The binder covers a surface made of several helices and a few loops, where leucines, an isoleucine and a methionine form a greasy stretch bordered by acidic, basic and serine side chains. The surface belongs to a DNA-binding response regulator from Bacteroidales, of which the sequence shown may be one domain. The binder is a 63-residue minibinder with two contacting helices joined by a loop. The complexes and binding effects described here are all computed; none is measured.

Target sequence: MRKIALIDVSSLESLAIRSILEGYPGVHARNFVSLDEIRGTDDSFECFIASVEELLRNLDFFLPRRNRVVAISRETGHSASGFATIGKDTDLTEILTVFDRILNKNNGNDENGELTARETEVLKELVSGLTVKEIADRLCISPSTVITHRKNISSKLGIRSISGLSLYALMNGII
Starting binder sequence: SARRERLKRMLKRYSKLEKLIDKQVEEMEESGNPNLEEFKKHKDNFMNKFGRVIEEEEEALEQ

A model of the two together, with the target as the first chain:
Amino acid sequence: MRKIALIDVSSLESLAIRSILEGYPGVHARNFVSLDEIRGTDDSFECFIASVEELLRNLDFFLPRRNRVVAISRETGHSASGFATIGKDTDLTEILTVFDRILNKNNGNDENGELTARETEVLKELVSGLTVKEIADRLCISPSTVITHRKNISSKLGIRSISGLSLYALMNGII
Amino acid sequence: SARRERLKRMLKRYSKLEKLIDKQVEEMEESGNPNLEEFKKHKDNFMNKFGRVIEEEEEALEQ
Repeated sequence: MRKIALIDVSSLESLAIRSILEGYPGVHARNFVSLDEIRGTDDSFECFIASVEELLRNLDFFLPRRNRVVAISRETGHSASGFATIGKDTDLTEILTVFDRILNKNNGNDENGELTARETEVLKELVSGLTVKEIADRLCISPSTVITHRKNISSKLGIRSISGLSLYALMNGII
Repeated sequence: SARRERLKRMLKRYSKLEKLIDKQVEEMEESGNPNLEEFKKHKDNFMNKFGRVIEEEEEALEQ
């Protein structure tokens, strides 16, 4: 049984999330008002899907677990919270990609869902302001390989803007 | 109380992030990073939201 914590999410959001989770065998979601309801119990949850507000209240808990966290943003505007984020501006394909990254452990591909060492190197160079060609030259790889890495980073994190990636990298100690 | 201790941790994290962000802005200014203005907008949005959540926690403790 794969347990997912839904924290401070609305009934509408919970319905949508649970509908998506039906595509993943053996997944069970549990709703909580806050992280406090989980503390002092068995921390057996595979993933956390939480409001930005709840993440900000408990950054010390969530940041070390960032690879297992999806933030739900309810405001317009391009706020990055240091986590993979779903909000009003996130289209359905991107939403499904974020969930697939978090939940896809069954296909035997060990690199799915986490940034590889090479993707982390590319992320660092992207946020420093280098172009695709400059990154390719610095890392001694082709420009098409850089483009592939950038696409994978964006898909894995649910973050398309360089500014969002920059804040993500800063908050997670990548830069 | 547990809520008071959480607020202390939130304030400490806010201060640490503010310093890290200020340093990143300085580095982007010095290097001529083309993403500087968009990063400033992004970090302002994030830090303003964090500040509002901190204010909500402070108000809850006053009750």

In the starting model, the first helix runs along target residues Asp36, Arg57, Leu59, Asp60, Leu170 and Met171. The loop reaches target Val127, Ser128 and Ile162, and the second helix meets target Ser163, Leu167, Leu56, Glu53, Glu75 and Arg57. Each mutant below is compared with the parent, the best design so far, and replaces it only when predicted to bind better.

The first mutant is R6H/L17R/E57R. In the parent, Arg6 forms a salt bridge with target Asp36 and lies against target Arg57, Leu17 touches target Met171, and Glu57 pairs with target Arg57. The mutant is a far poorer predicted binder, and the parent stays. The model gives no reliable placement, so there are no new contacts to read. One likely factor is E57R, which sets a positive charge against target Arg57.

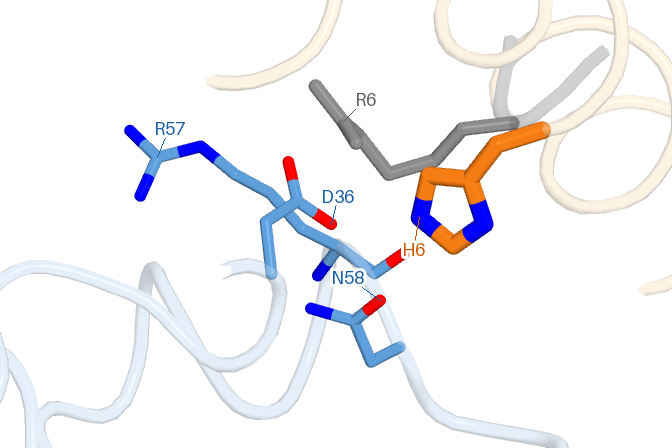
R6H laid onto the parent's pose, with the old side chain gray, the new one orange, and target Asp36, Arg57 and Asn58 blue. Only one of the repeated predictions is pictured each time, with dashes for its possible hydrogen bonds; the text goes by what most predictions agree on, which may be fewer bonds.

The next mutant, L20A/F39V/F46Y, changes three greasy residues. Leu20 touches target Leu170; Phe39 contacts target Ser166 and Leu167 and hydrogen-bonds to Ser163 through its backbone; Phe46 lies against target Leu56, Ser81, Leu167 and Met171. By the score the mutant is level with the parent, which is kept. Ala20 still reaches Leu170, while Val39 loses the backbone bond and Leu167 but touches Ser163 and Ser166. Tyr46 keeps every contact of Phe46, and its side chain bonds to the backbone of Ser81, which may offset the smaller side chains elsewhere.

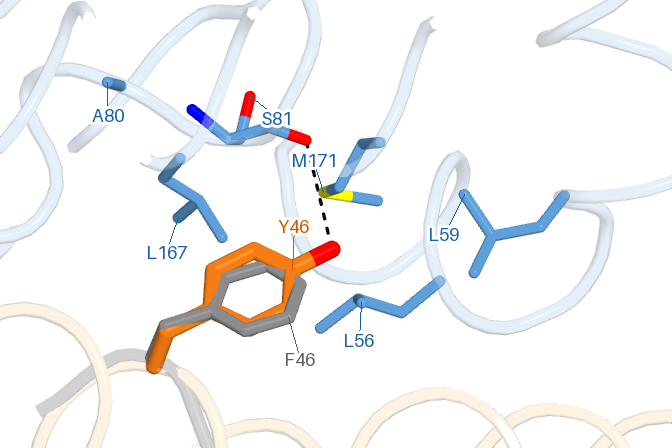
F46Y beside target Leu56, Leu59, Ala80, Ser81, Leu167 and Met171.

L17Y/L20K/Q24H alters one face of the first helix. Leu17 touches target Met171, Leu20 touches target Leu170, and Gln24 only grazes target Val127, Leu170 and Ile175. This mutant is a better predicted binder and becomes the parent. Tyr17 keeps Met171, the Lys20 side chain hydrogen-bonds to the backbone of Leu170, and His24 now rests on Leu170. The added polar contact may help, though the three mutations are not separated.

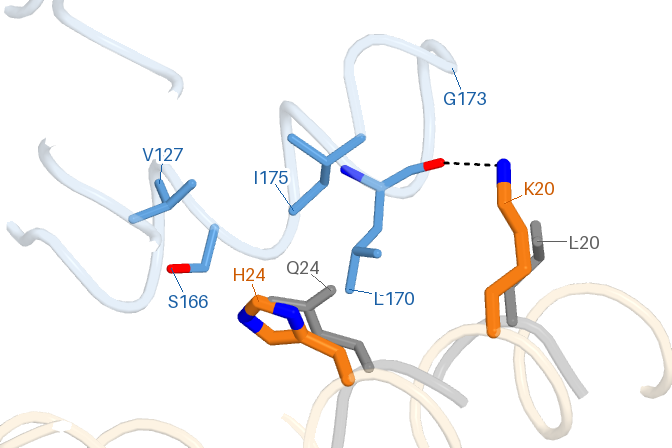
L20K/Q24H beside target Val127, Ser166, Leu170, Gly173 and Ile175.

R13N/K20D/I21R follows. Arg13 touches target Leu59 and forms a salt bridge with target Asp60, Lys20 bonds to the backbone of Leu170, and Ile21 lies against target Leu167. The mutant is expected to be a much weaker binder, so the parent remains. All three new side chains make only marginal contact, and Phe39 loses its backbone bond to target Ser163. Uncharged Asn13 cannot replace the salt bridge to Asp60, a probable part of the loss.

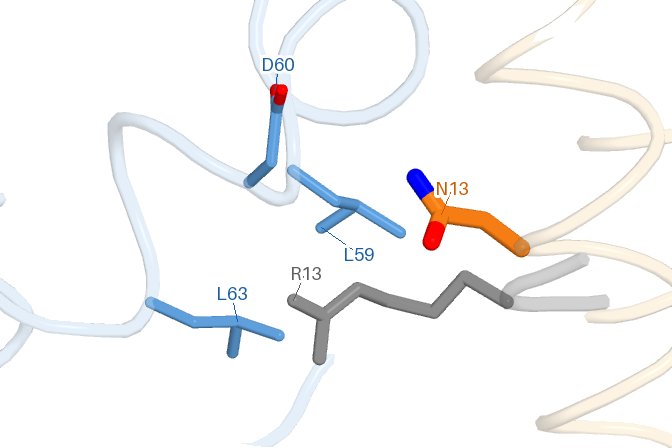
R13N beside target Leu59, Asp60 and Leu63.

In Y17F/H42Q/F50M, the parent's Tyr17 touches target Met171, His42 touches target Ser79 and Ser163, and Phe50 sits against target Leu56 and Leu59. The mutant is inferior by the score and is dropped. Phe17 gains Leu59, and Gln42 contacts His78 and Ser163 and hydrogen-bonds to Ser161. Met50, however, has little hold on either leucine, perhaps because it lacks the broad aromatic ring of Phe50.

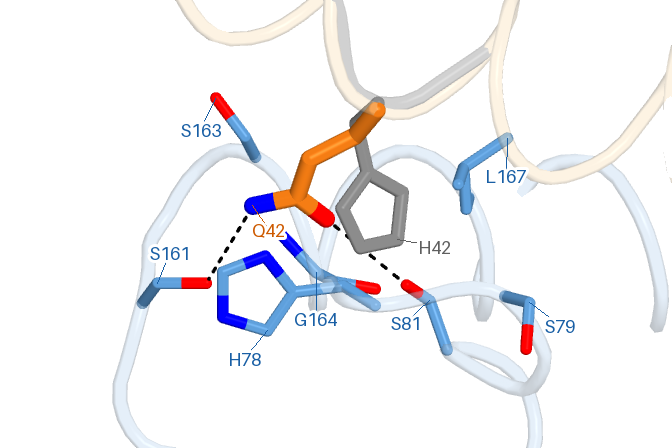
H42Q beside target His78, Ser79, Ser81, Ser161, Ser163, Gly164 and Leu167.

Y17K/N33L/K49R touches both helices and the loop. Tyr17 contacts target Met171, the Asn33 side chain bonds to the backbone of target Val127 and Ser128, and Lys49 forms salt bridges with target Glu53 and Glu75. The mutant is a far poorer predicted binder; the parent stands. Lys17 keeps Met171, and Arg49 keeps the Glu53 salt bridge and adds a hydrogen bond to Ser73, but loses the salt bridge to Glu75. Leu33 has no polar group with which to restore the loop's hydrogen bonds, a likely cost.

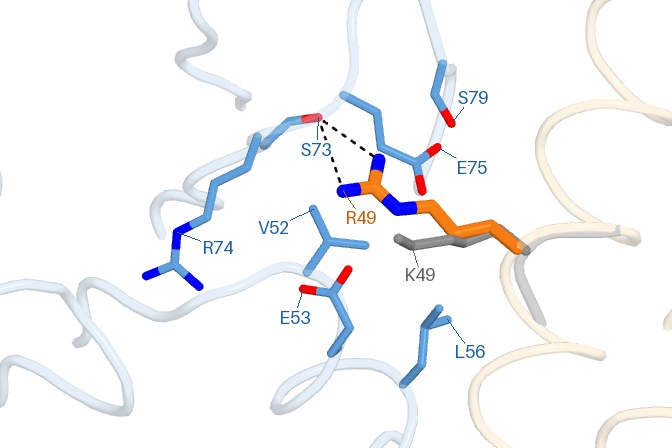
K49R beside target Val52, Glu53, Leu56, Ser73, Arg74, Glu75 and Ser79.

With Y17F/H24G/H42W, the residues replaced are Tyr17 on target Met171, His24 on target Leu170, and His42 on target Ser79 and Ser163. The result is far inferior by the score, and the parent is unchanged. Phe17 adds Leu59 and Leu63, and Trp42 adds Ser81 and Leu167, whereas Gly24 has no side chain to touch Leu170. That one lost contact hardly seems enough to account for so large a drop.

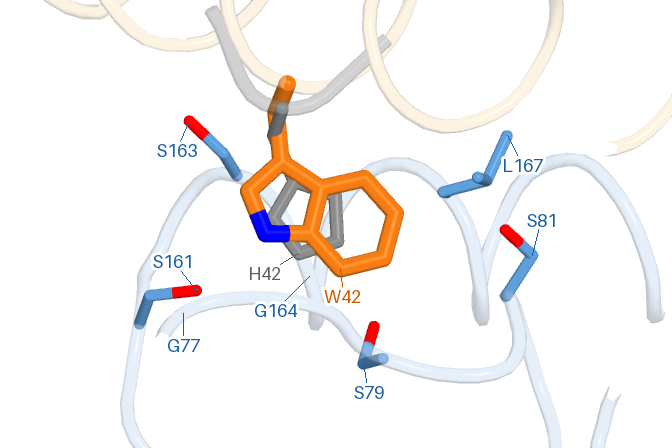
H42W beside target Gly77, Ser79, Ser81, Ser161, Ser163, Gly164 and Leu167.

The mutant R13E/I21N/V53E removes the Arg13 salt bridge to target Asp60, the contact of Ile21 with target Leu167, and that of Val53 with target Glu53 and Arg57. It is expected to be a much weaker binder and is not carried forward. The binder's new Glu53 gains a salt bridge with target Arg57, and Glu13 still touches Leu59, but Asn21 makes only slight contact. Two of the new acids now lie near acids of the target, Asp60 and Glu53, and this repulsion probably hurts.

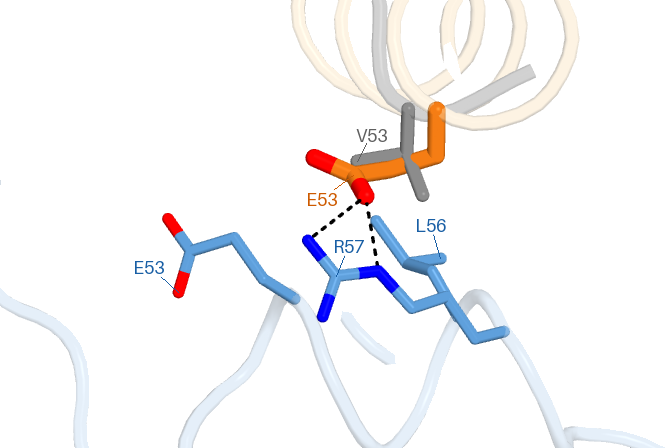
V53E beside target Glu53, Leu56 and Arg57.

Y17K/H24L/V53E replaces Tyr17, which touches target Met171, His24, which touches target Leu170, and Val53, which touches target Glu53 and Arg57. It is a far poorer predicted binder than the parent, which is retained. No dependable interface is modelled, so the contacts cannot say why. Repulsion between the new acid and target Glu53 is one possibility.

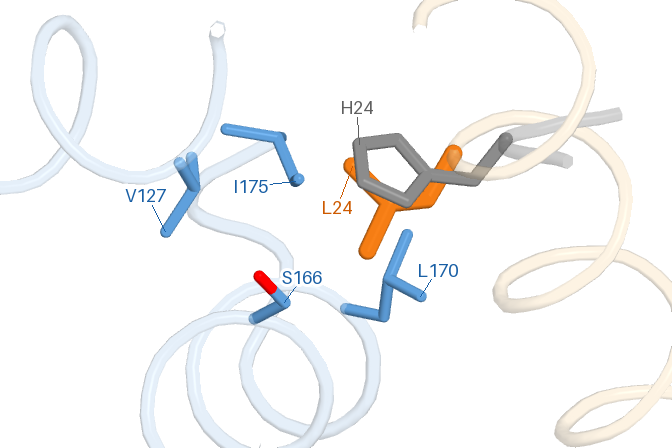
H24L laid onto the parent's pose, beside target Val127, Ser166, Leu170 and Ile175.

In Y17M/N33D/N35D, Tyr17 gives up its place on target Met171, Asn33 its side-chain bonds to the backbone of target Val127 and Ser128, and Asn35 its contact with target Ile162. The mutant is far inferior by the score, leaving the parent in place. Met17 touches both Leu170 and Met171, but Asp33 loses the hydrogen bonds and Asp35 only grazes Ile162. A charged side chain is probably a poor partner for that isoleucine.

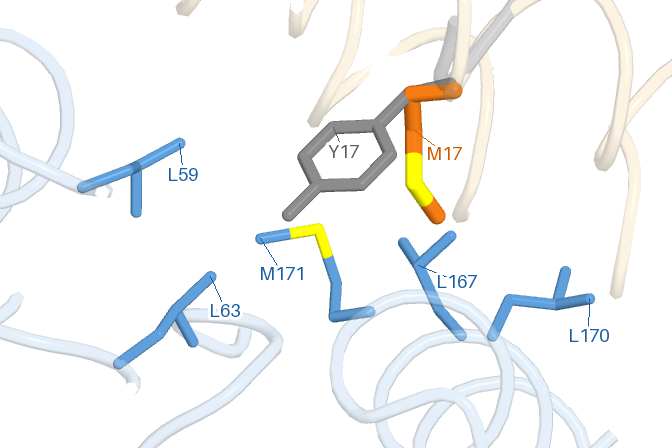
Y17M beside target Leu59, Leu63, Leu167, Leu170 and Met171.

R6H/R9N/F50R comes next. Arg6 forms a salt bridge with target Asp36; Arg9 forms one with target Asp60, despite lying near target Arg39; Phe50 rests on target Leu56 and Leu59. This is a poorer predicted binder, and the parent holds. The His6 side chain bonds to the backbone of Arg57, Asn9 finds no lasting contact, and Arg50 only brushes Leu56. Binder Tyr14 moves onto Leu56 and Leu59, but this may not repay the two lost salt bridges.

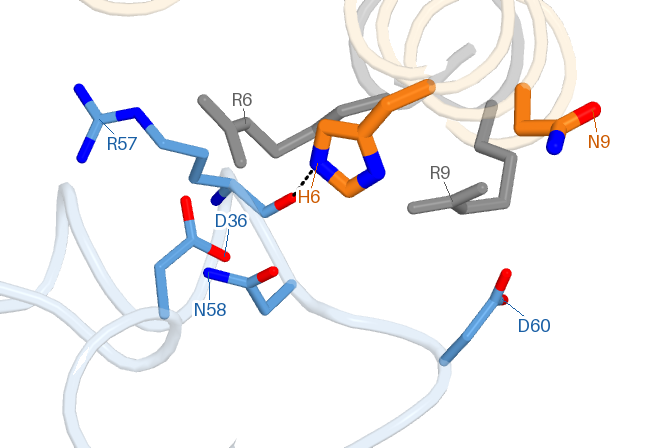
R6H/R9N beside target Asp36, Arg57, Asn58 and Asp60.

For E38G/F50S/E57R, the parent has Glu38 against target Ser163, Phe50 against target Leu56 and Leu59, and Glu57 in a salt bridge with target Arg57. The mutant is expected to be a much weaker binder and is set aside. Its pose is too uncertain to interpret. Like charges at Arg57 of both chains are again a plausible contributor.

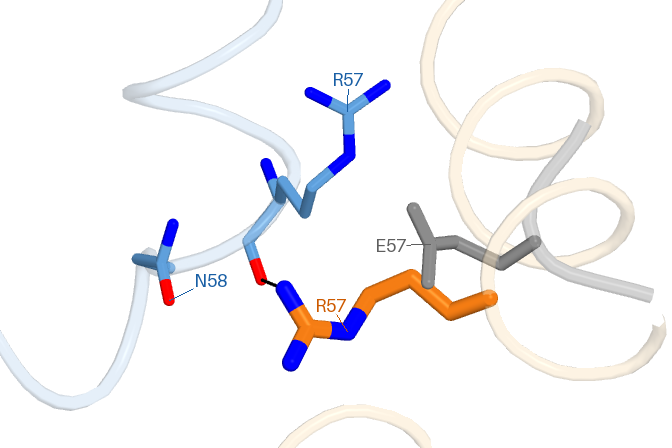
E57R beside target Arg57 and Asn58.

E38M/F39M/E57L puts greasy side chains at three places on the second helix. Glu38 touches target Ser163, Phe39 spans target Ser163, Ser166, Leu167 and Leu170, and Glu57 pairs with target Arg57. The mutant is a far poorer predicted binder, so the parent is kept. The model offers no trustworthy contacts; Leu57, being uncharged, could not form the salt bridge.

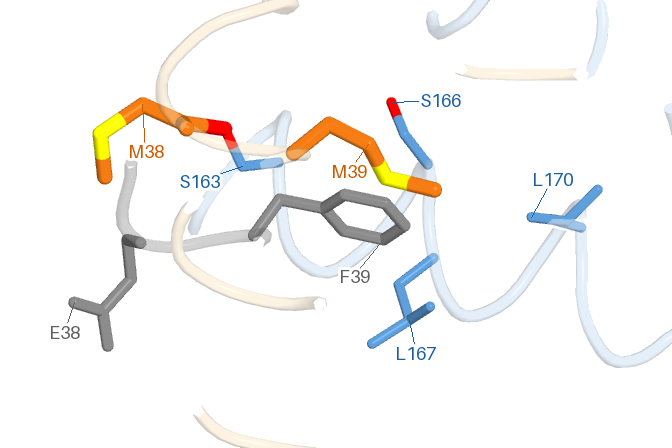
E38M/F39M beside target Ser163, Ser166, Leu167 and Leu170.

Y17R/E38K/E56L takes away Tyr17 from target Met171, Glu38 from target Ser163, and Glu56 from its salt bridge with target Arg57. By the score it is far inferior, and the parent continues. Again the pose is unreliable. The loss of negative charge facing Arg57 may contribute, but the three mutations cannot be told apart.

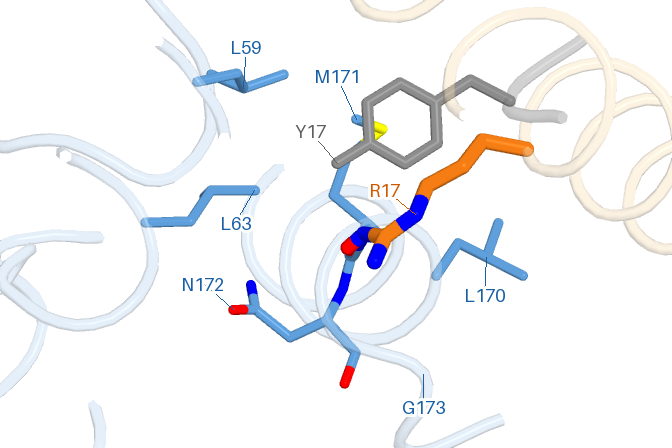
Y17R beside target Leu59, Leu63, Leu170, Met171, Asn172 and Gly173.

In F39A/N45D/K49Y, Phe39 contributes its backbone bond to target Ser163 and its greasy contacts, Asn45 scarcely meets target His78, and Lys49 forms salt bridges with target Glu53 and Glu75. The mutant is predicted to bind about as well as the parent, which is not replaced. Ala39 touches only Ser128, while Asp45 settles against His78. Tyr49 contacts Val52, Glu53, Leu56 and Glu75 and hydrogen-bonds to Glu53, which may compensate for what Ala39 gives up.

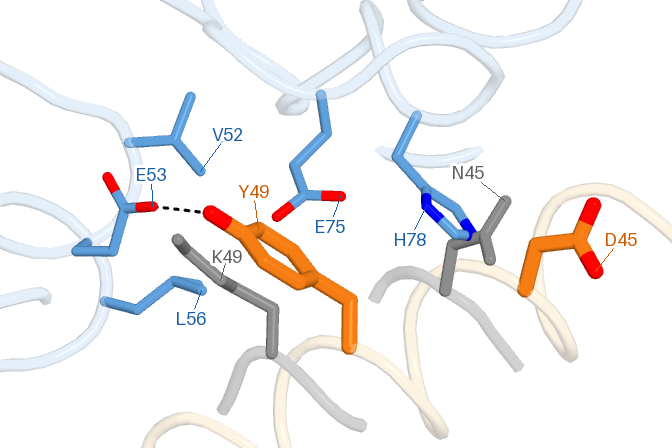
N45D/K49Y beside target Val52, Glu53, Leu56, Glu75 and His78.

F46H/K49R/E57Q alters Phe46, which lies on target Leu56, Leu167 and Met171, Lys49, which pairs with target Glu53 and Glu75, and Glu57, which pairs with target Arg57. It is expected to be a weaker binder than the parent, which stays. His46 loses Leu56 but bonds through its side chain to the backbone of Ala80, and Arg49 keeps both salt bridges. Neutral Gln57 still touches Arg57 but cannot form a salt bridge, a likely weakness.

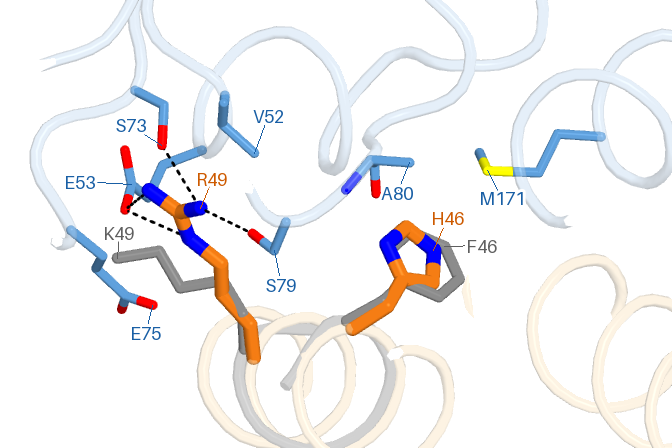
F46H/K49R beside target Val52, Glu53, Ser73, Glu75, Ser79, Ala80 and Met171.

R13Y/K41E/H42V replaces Arg13, which touches target Leu59 and pairs with target Asp60, Lys41, which has no lasting contact, and His42, which touches target Ser79 and Ser163. The mutant is superior by the score and becomes the new parent. Tyr13 gives up the salt bridge but lies against Leu59, Asp60 and Leu63; Glu41 contacts and hydrogen-bonds to His78; Val42 keeps Ser163. Tyr13's aromatic ring probably suits the two leucines, though its share of the gain is unknown.

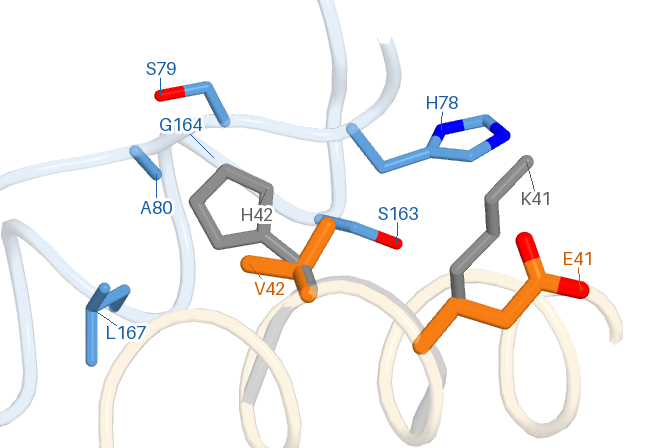
K41E/H42V beside target His78, Ser79, Ala80, Ser163, Gly164 and Leu167.

K20Y/F50D/R52F is made from this new parent, in which the Lys20 side chain bonds to the backbone of target Leu170 and Ile175, Phe50 rests on target Leu56 and Leu59, and Arg52 forms a salt bridge with target Glu75. It is a far poorer predicted binder and is not adopted. No confident interface remains to examine. A charged Asp50 would sit badly against two leucines, which is one probable cause.

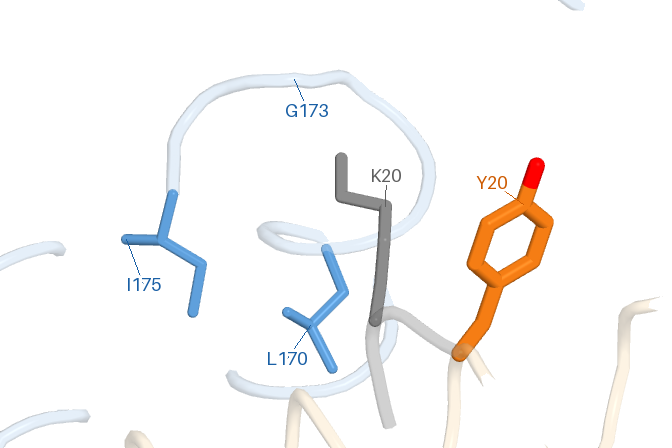
K20Y laid onto the parent's pose, beside target Leu170, Gly173 and Ile175.

The best design overall is therefore the R13Y/K41E/H42V mutant, which also carries L17Y/L20K/Q24H. It is far superior to the starting design by the score, and its modelled interface is confident.

Final binder sequence: SARRERLKRMLKYYSKYEKKIDKHVEEMEESGNPNLEEFKEVKDNFMNKFGRVIEEEEEALEQ

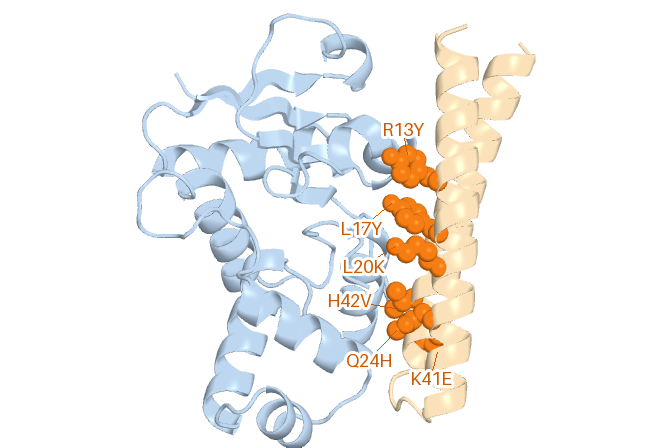
The whole final complex, with the target pale blue, the binder pale orange, and the side chains that differ from the start shown as orange spheres.

Because mutations are always tried in threes, the lessons are tendencies, not proofs. On the second helix, the predictions favor an aromatic Phe50 against target Leu56 and Leu59: Met, Arg, Ser and Asp there all occur in poorer mutants. They favor an acid at position 57 facing target Arg57, since Arg, Leu and Gln all accompany losses. Phe or Tyr appears to suit position 46. Position 39 seems more forgiving, as Val and Ala occur in mutants that hold level. At position 49, Lys pairs with target Glu53 and Glu75, and Tyr appears tolerable.

On the first helix, the predictions favor Tyr13 beside target Leu59 and Leu63, Tyr17 on Met171, Lys20 at the backbone of Leu170, and a greasy Ile21 near Leu167. In the loop, they favor Asn33, whose side chain bonds to the backbone of target Val127 and Ser128; Leu and Asp both lose those bonds. What to avoid is positive charge against target Arg57, added acid near target Asp60 or Glu53, and charged side chains against the leucines.